Side-chain swaps in a minibinder against general stress protein 26

The starting design is a 70-residue minibinder that lays its second and third helices against a putative stress protein (general stress protein 26) from the Terrabacteria group.

Target sequence: MLGVEIMTAQRVTWDVVLNHLRKRNFAVISTSDEAGTPHSAGVNYGVSGAGPEVVLYVMTRRHLRKARNVAQNPAVSLVVPLTRRLLWSLPPPTIQLNGQAEIVDWTDEDGTDVFEGFWIGRRILKAYQEFHRRGETRICFLKVTPDPVINTYMVGSSIWKLRTRMESGAAKVVNPRGRR

Starting binder: MDKEIEKEFKELAKSEEGFTEETKDDLYAFLQAFLDDNDDDDDEESERFLRFFLKDLKEFFEKRKKKKKR

This is the structural model for those sequences.
């Protein structure tokens, strides 16, 4: 029976990428100021939507650097590390995406539903709710819509363990309706 | 100034019963994300947020301790 060899590899698909994104809640976001200078910061994020309509939500305040940058330049990138790095292992797997971010109000139902879906997100949301009660008016989400092409590095490692020599663990995941 | 709050977060993460390594990582990731966001807008409002968040966490875990005792 040779069926076992057929099961040895999986390609990185959009659904695989989405599954990984949903299981994490930390990313590094990059934004650009008016001079074009990039700024990077760690953020907590959550995922909303299904299939081709996925978006990511980041919670912040409008006067902070990432939100000010987005207000005048919606182009962002995110890097999502997928595993805690082991000291002896190769570079950890990542998902790397570009997208467009928009500022939405902190009461956006989809954004709040997303943050209620993970433990630290619920604590973050509770803290912002209290600050709103105390008069804070600048709370917002960054709603990030990913570009149709998402790059990955080493995402298939557990699936692609047979590919120990493949230094280019990079894979391009393309929406079938992507650029031509 | 922010160093005292950061120290309290780290002590909380080390001392609380029931913290898995994943939970500690979540707390550290949040703290890193929030402090990164305060580059040139590091203000009193951010410090008050962290103090409230720390207080909320302490109360949350205190309630869990009481439930375990009963």
């Amino acid at each position: 029976m040779l069926g076992v060899e057929i099961m040895t590899a999986q390609r990185v698909t959009w659904d695989v990428v989405l599954n990984h994104l949903r299981k994490r809640n930390f990313a590094v976001i990059s934004t650009s100021d008016e001079a074009g200078t990039p700024h990077s910061a760690g953020v907590n994020y959550g995922v909303s939507g299904a299939g081709p309509e996925v978006v990511l939500y980041v919670m912040t305040r409008r006067h902070l650097r990432k939100a000010r940058n987005v207000a005048q330049n919606p182009a962002v990138s995110l890097v999502v590390p997928l595993t805690r790095r082991l000291l002896w292992s190769l570079p950890p797997p990542t998902i790397q995406l570009n997208g467009q971010a928009e500022i939405v109000d902190w009461t956006d139902e989809d954004g709040t539903d997303v943050f209620e879906g993970f433990w630290i997100g619920r604590r973050i949301l509770k803290a912002y709710q209290e600050f709103h009660r105390r008069g804070e008016t600048r709370i917002c989400f960054l709603k990030v819509t990913p570009d149709p092409v998402i790059n990955t590095y080493m995402v298939g490692s557990s699936i692609w363990k047979l590919r120990t020599r493949m230094e280019s663990g990079a894979a391009k995941v393309v929406n079938p309706r992507g650029r031509r | 100034m922010d160093k005292e709050i950061e120290k309290e977060f780290k002590e909380l993460a080390k001392s609380e019963e029931g913290f898995t390594e994943e939970t500690k990582d979540d707390l550290y990731a949040f703290l890193q994300a929030f402090l990164d966001d305060n580059d040139d807008d590091d203000d009193e409002e951010s410090e008050r947020f962290l103090r409230f968040f720390l207080k909320d966490l302490k109360e949350f875990f205190e309630k869990r301790k009481k439930k375990k005792k009963r």

Every structure and every effect on binding described here is computed, not measured.

The binder's helix 2 runs from target W119 across strand residues F26 and V43 to L64 and K66. Its helix 3 follows the target helix from W119 to F131, offering mostly hydrophobic side chains and the charged D56. Swaps always name binder residues, and each design is built on the best design so far.

The binder with F30V is predicted to outbind the starting design. The phenylalanine rests against target I120 and I124, and valine keeps both while adding N44. Binder D40 also gains a hydrogen bond to the target's R65 backbone. The smaller side chain probably lets helix 2 settle more comfortably, and it is carried forward.

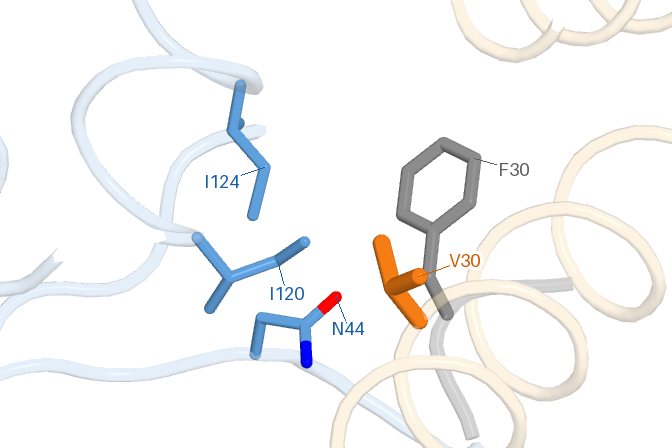
F30V beside target N44, I120 and I124, with the old side chain gray, the new one orange and target residues blue. The close-ups each come from a single predicted structure, whose polar contacts are dashed; the text counts only contacts that most of the models share.

With F52I/D56L, predicted binding is diminished. Isoleucine keeps the phenylalanine's contacts with target A127 and E130 and adds F131 and R134. Leucine touches target K126 and A127, but gives up the aspartate's salt bridges to R123 and K126. Lost charge pairing is the likelier cost, though this design cannot separate the swaps.

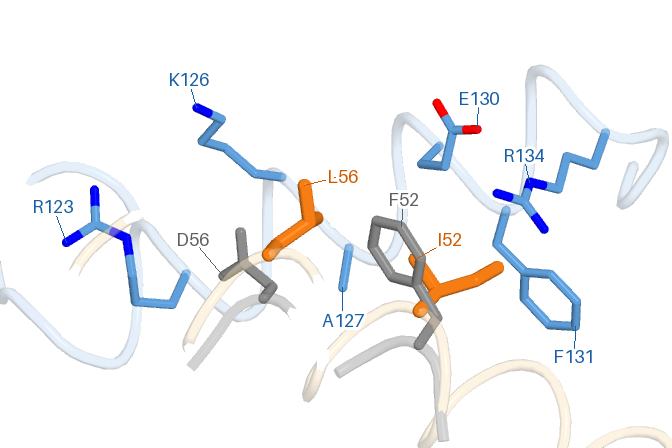
F52I/D56L with target R123, K126, A127, E130, F131 and R134.

The D26E/Q32M/E45H variant's computed affinity falls sharply. Beforehand, binder D26 hydrogen-bonds to target W119, binder Q32 lies against target F26, and binder E45 sits near the like-charged target E136. Afterward the binder cannot be placed reliably, so there are no new contacts to show which swap does the harm.

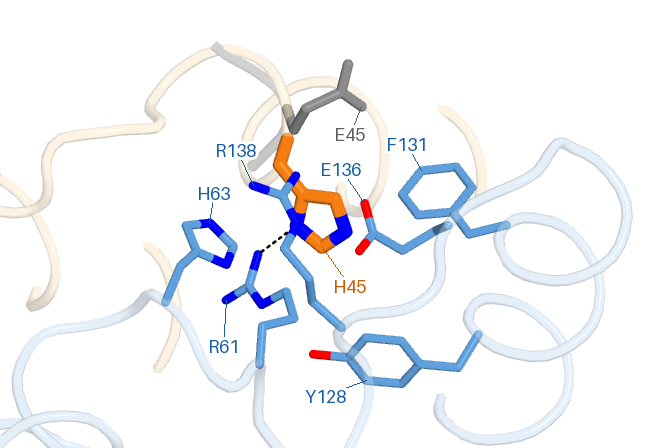
E45H among target R61, H63, Y128, F131, E136 and R138.

D37W/F60D is predicted to be strongly unfavorable. A bulky ring replaces the aspartate that pairs with target K66, and a charge replaces the phenylalanine that covers target W119 and R123. Either mismatch could plausibly disrupt the interface, but the modelled complex is too uncertain to tell.

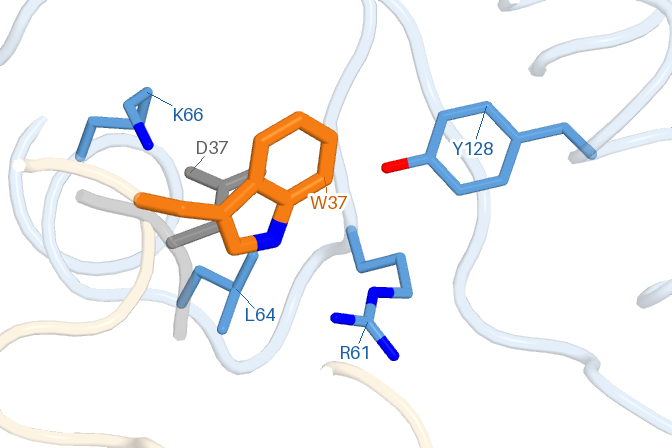
D37W with target R61, L64, K66 and Y128.

The prediction classes D56S as affinity-reducing. Serine can hydrogen-bond to target R123, but it cannot reproduce the aspartate's salt bridges to R123 and K126. Since this swap comes alone, and the earlier design with leucine here also lost ground, position 56 seems to need negative charge and not just polarity.

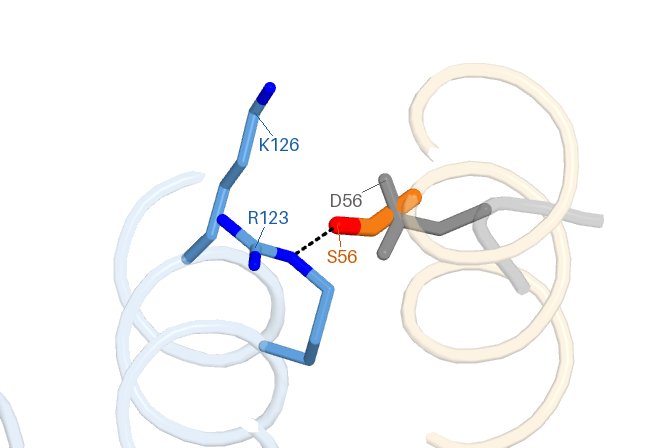
D56S beside target R123 and K126.

The binder with Q32H/S46A/L57I is expected to underperform the best design so far. Histidine only grazes target F26, where glutamine rested firmly, and alanine lacks the hydroxyl that bonded to target R61. Isoleucine keeps the leucine's partners, target W119 and R123. The first two swaps look more suspect, but none is isolated.

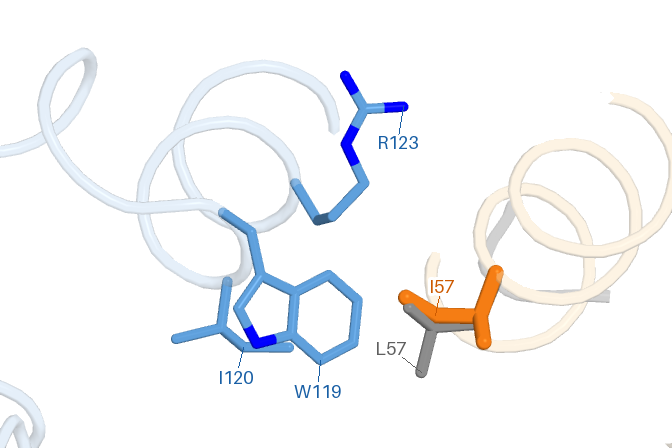
L57I with target W119, I120 and R123.

In the presence of V30I/A33Y, modelled binding appears greatly diminished. The valine fits against target N44, I120 and I124, and the alanine against V43. Both replacements are larger, and tyrosine adds a rigid ring. Crowding beneath helix 2 is a reasonable guess, with no dependable structure to confirm it.

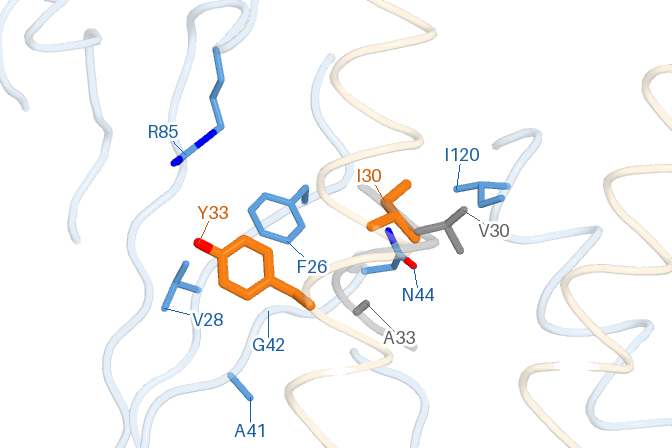
V30I/A33Y with target F26, V28, A41, G42, N44, R85 and I120.

The D37L/F60L variant's predicted affinity decreases. Binder residue 37 leaves target L64 and its salt bridge with K66 to touch Y128, while binder residue 60 keeps target W119 but loses R123. The whole binder shifts, taking its A29 off target F26. The original pair may help hold the helices in register.

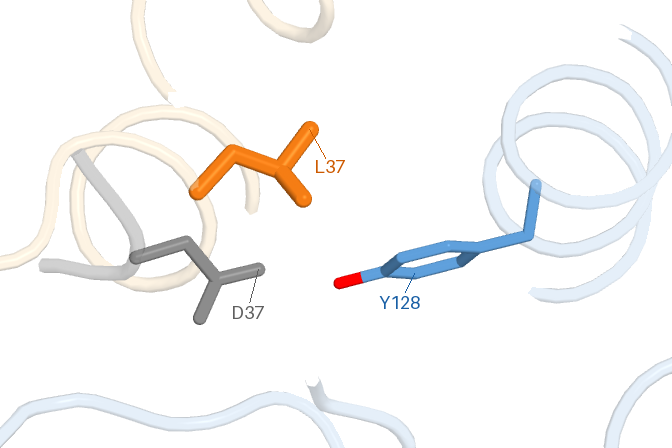
D37L near target Y128, with the old binder laid onto the new pose.

D26Y/E45K is computed to be highly unfavorable. Lysine might be expected to relieve the repulsion between binder E45 and target E136, but the target's positive R61 and R138 are also close. Tyrosine removes the carboxylate that hydrogen-bonds to target W119. No trustworthy arrangement emerges, leaving the cause unresolved.

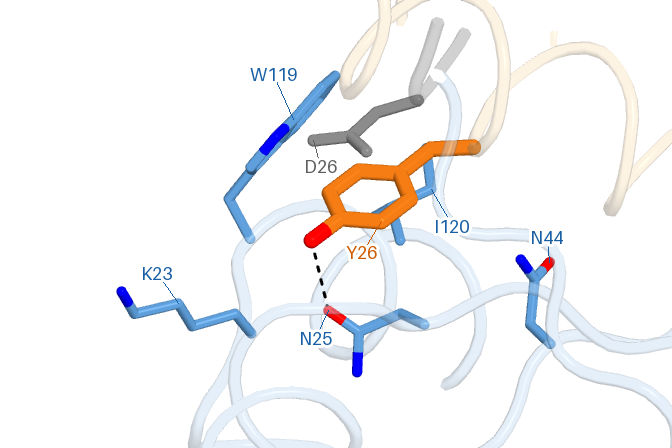
D26Y with target K23, N25, N44, W119 and I120.

T23E/A33Q/K55E is classed as affinity-enhancing in the prediction. Where alanine touched only target V43, glutamine also meets G42 and hydrogen-bonds to the N44 side chain and the backbones of N44 and M59. A slim, flexible amide suits these polar strand groups. Binder E23 leans on target W119, which threonine hardly reached, while position 55 has no lasting contact before or after. Glutamine offers the clearest explanation, but the gain belongs to the trio, and all three are kept.

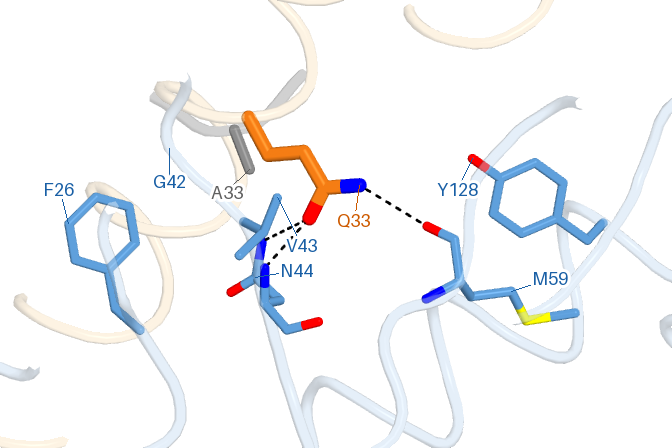
A33Q among target F26, G42, V43, N44, M59 and Y128.

The binder with Q32A/D37G is predicted to fall far short of the best design so far. Neither shortened residue holds on to the target, so the contacts with target F26 and L64 and the salt bridge to K66 disappear. Binder Q33 also loses its bond to the target's M59 backbone. Glycine may additionally loosen the helix.

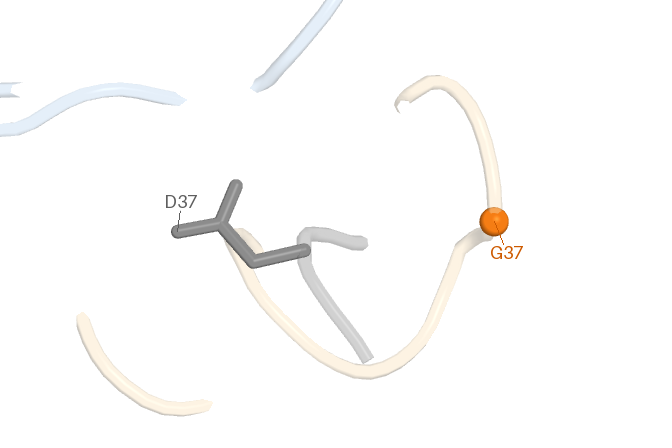
D37G, with the old binder laid onto the new pose.

With E45D, computed binding appears essentially unaffected. Like glutamate, aspartate sits near the negative target E136, though it adds a salt bridge to R138 and contact with F131. Elsewhere, binder V30 and Q33 give up contacts with target N44. The gains and losses may cancel, and the swap is not kept.

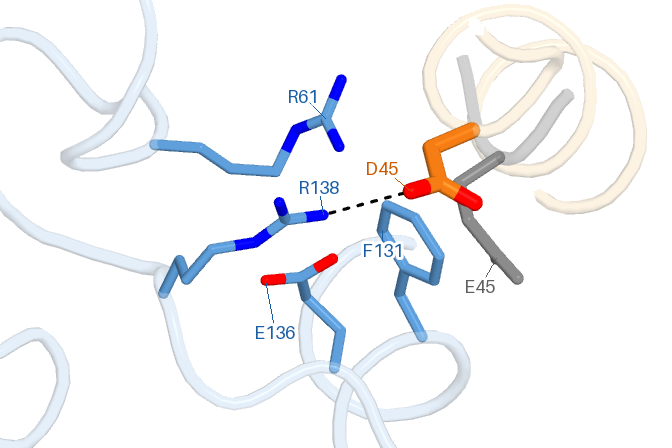
E45D beside target R61, F131, E136 and R138.

The D26Y/D41N variant's predicted affinity drops steeply. Tyrosine still touches target W119 and I120 and reaches N25, but the aspartate's hydrogen bond to W119 is gone. Asparagine loses the hold that binder D41 had on target H63 and L64. Every design replacing binder D26 has fared much worse, which suggests that it matters, although it never changes alone.

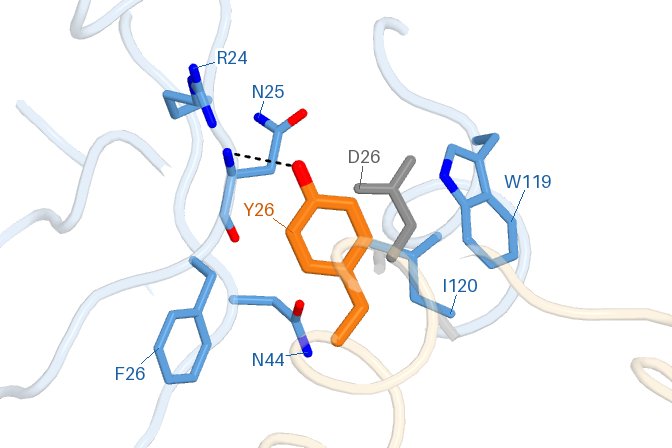
D26Y with target R24, N25, F26, N44, W119 and I120.

D39R/F52I is favorable for predicted binding. The aspartate had no stable partner, whereas the longer arginine hydrogen-bonds to the target's S40 backbone. Isoleucine retains target A127, E130 and F131 and adds R134. Both swaps are carried forward with shared credit. The result also strengthens the suspicion that D56L was the liability when paired with F52I earlier.

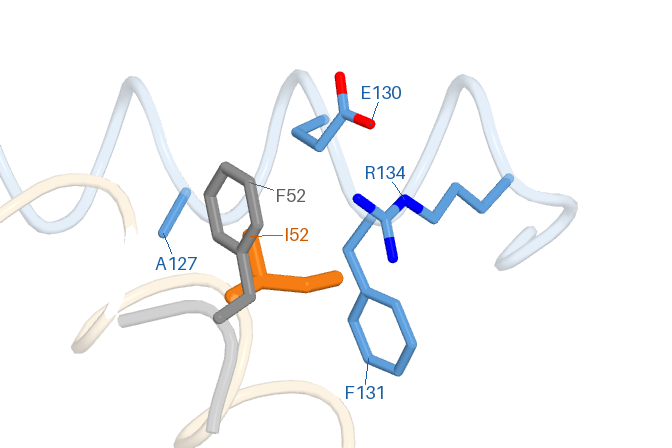
F52I beside target A127, E130, F131 and R134.

E22K/E45S comes out as roughly affinity-neutral in the prediction. Position 22 goes from no steady contact to brushing target K23. Serine removes the like-charge pairing with target E136, hydrogen-bonds to R61 and H63, and touches F131. Binder D41 meanwhile trades target R65 and R68 for R61 and H63, so this polar region seems to rearrange without net benefit. Neither swap is kept.

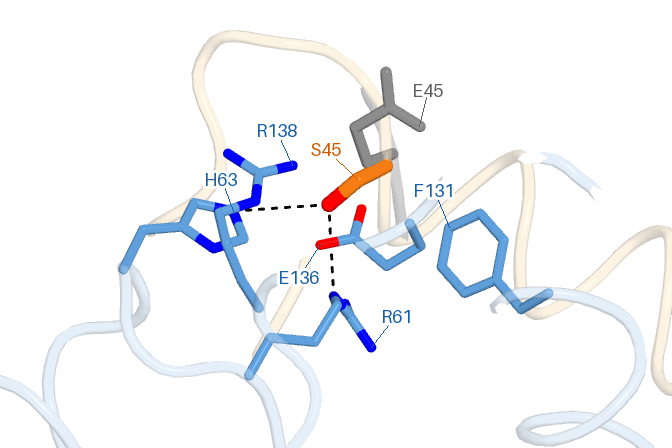
E45S with target R61, H63, F131, E136 and R138.

The binder with L27M/Q32K/L57D is predicted to underperform the best design so far by a wide margin. Both leucines lie on target W119, with binder L57 also meeting target R123, and the glutamine lies on target F26. Burying an aspartate in the cluster around that tryptophan is a likely penalty, but the new placement is too uncertain to assign blame.

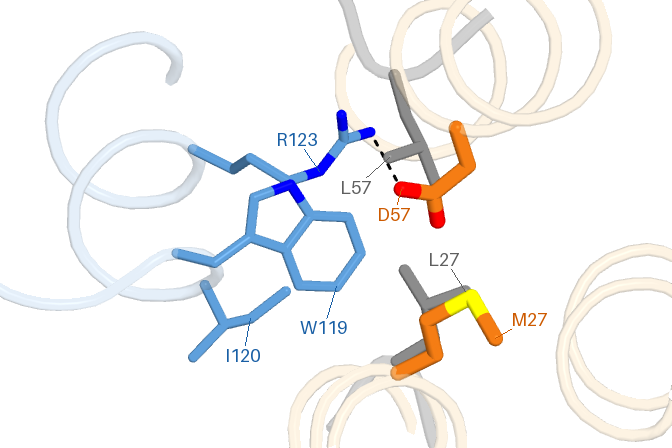
L27M/L57D with target W119, I120 and R123.

In the presence of A29N, modelled binding appears about the same. Asparagine preserves the alanine's contact with target F26, and a backbone hydrogen bond to target N44 appears. The site seems to tolerate a somewhat larger polar residue without rewarding it, so alanine stays.

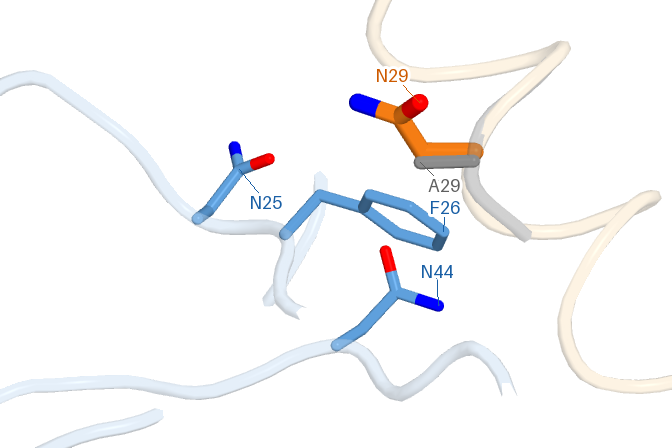
A29N beside target N25, F26 and N44.

The best design overall carries T23E/F30V/A33Q/D39R/F52I/K55E. It is predicted to bind far better than the start, with a confidently modelled interface.

Final binder: MDKEIEKEFKELAKSEEGFTEEEKDDLYAVLQQFLDDNRDDDDEESERFLRIFLEDLKEFFEKRKKKKKR

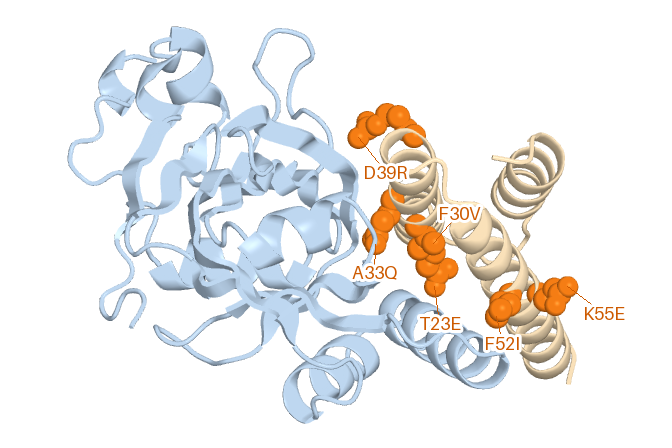
The whole final complex, with the target pale blue, the binder pale orange and side chains that differ from the start as orange spheres.

The predictions favor hydrophobic cover along the target helix. Binder L27, L57 and F60 surround target W119, joined by binder F19 and E23, while binder F49, I52 and F53 extend the cover toward target F131 and R134. At binder position 30, facing target I120 and I124, compact valine is preferred to phenylalanine, the only gain traced to a single swap.

They also favor well-placed polar groups. Binder D56 supplies negative charge for target R123 and K126. Evidence from combined swaps supports binder D26 at target W119, binder D37 at target K66 and binder Q32 at target F26, with the binder's Q33 and R39 reaching the target's strand backbone.

The changes to avoid, by these predictions, are removing the aspartates at binder positions 26, 37 and 56, and probably placing large rings at 30 or 33 or charges at 57 or 60. Extra polar contacts at 29 and 45 bring no clear computed gain, so a new hydrogen bond or salt bridge should be judged together with what the rest of the interface keeps.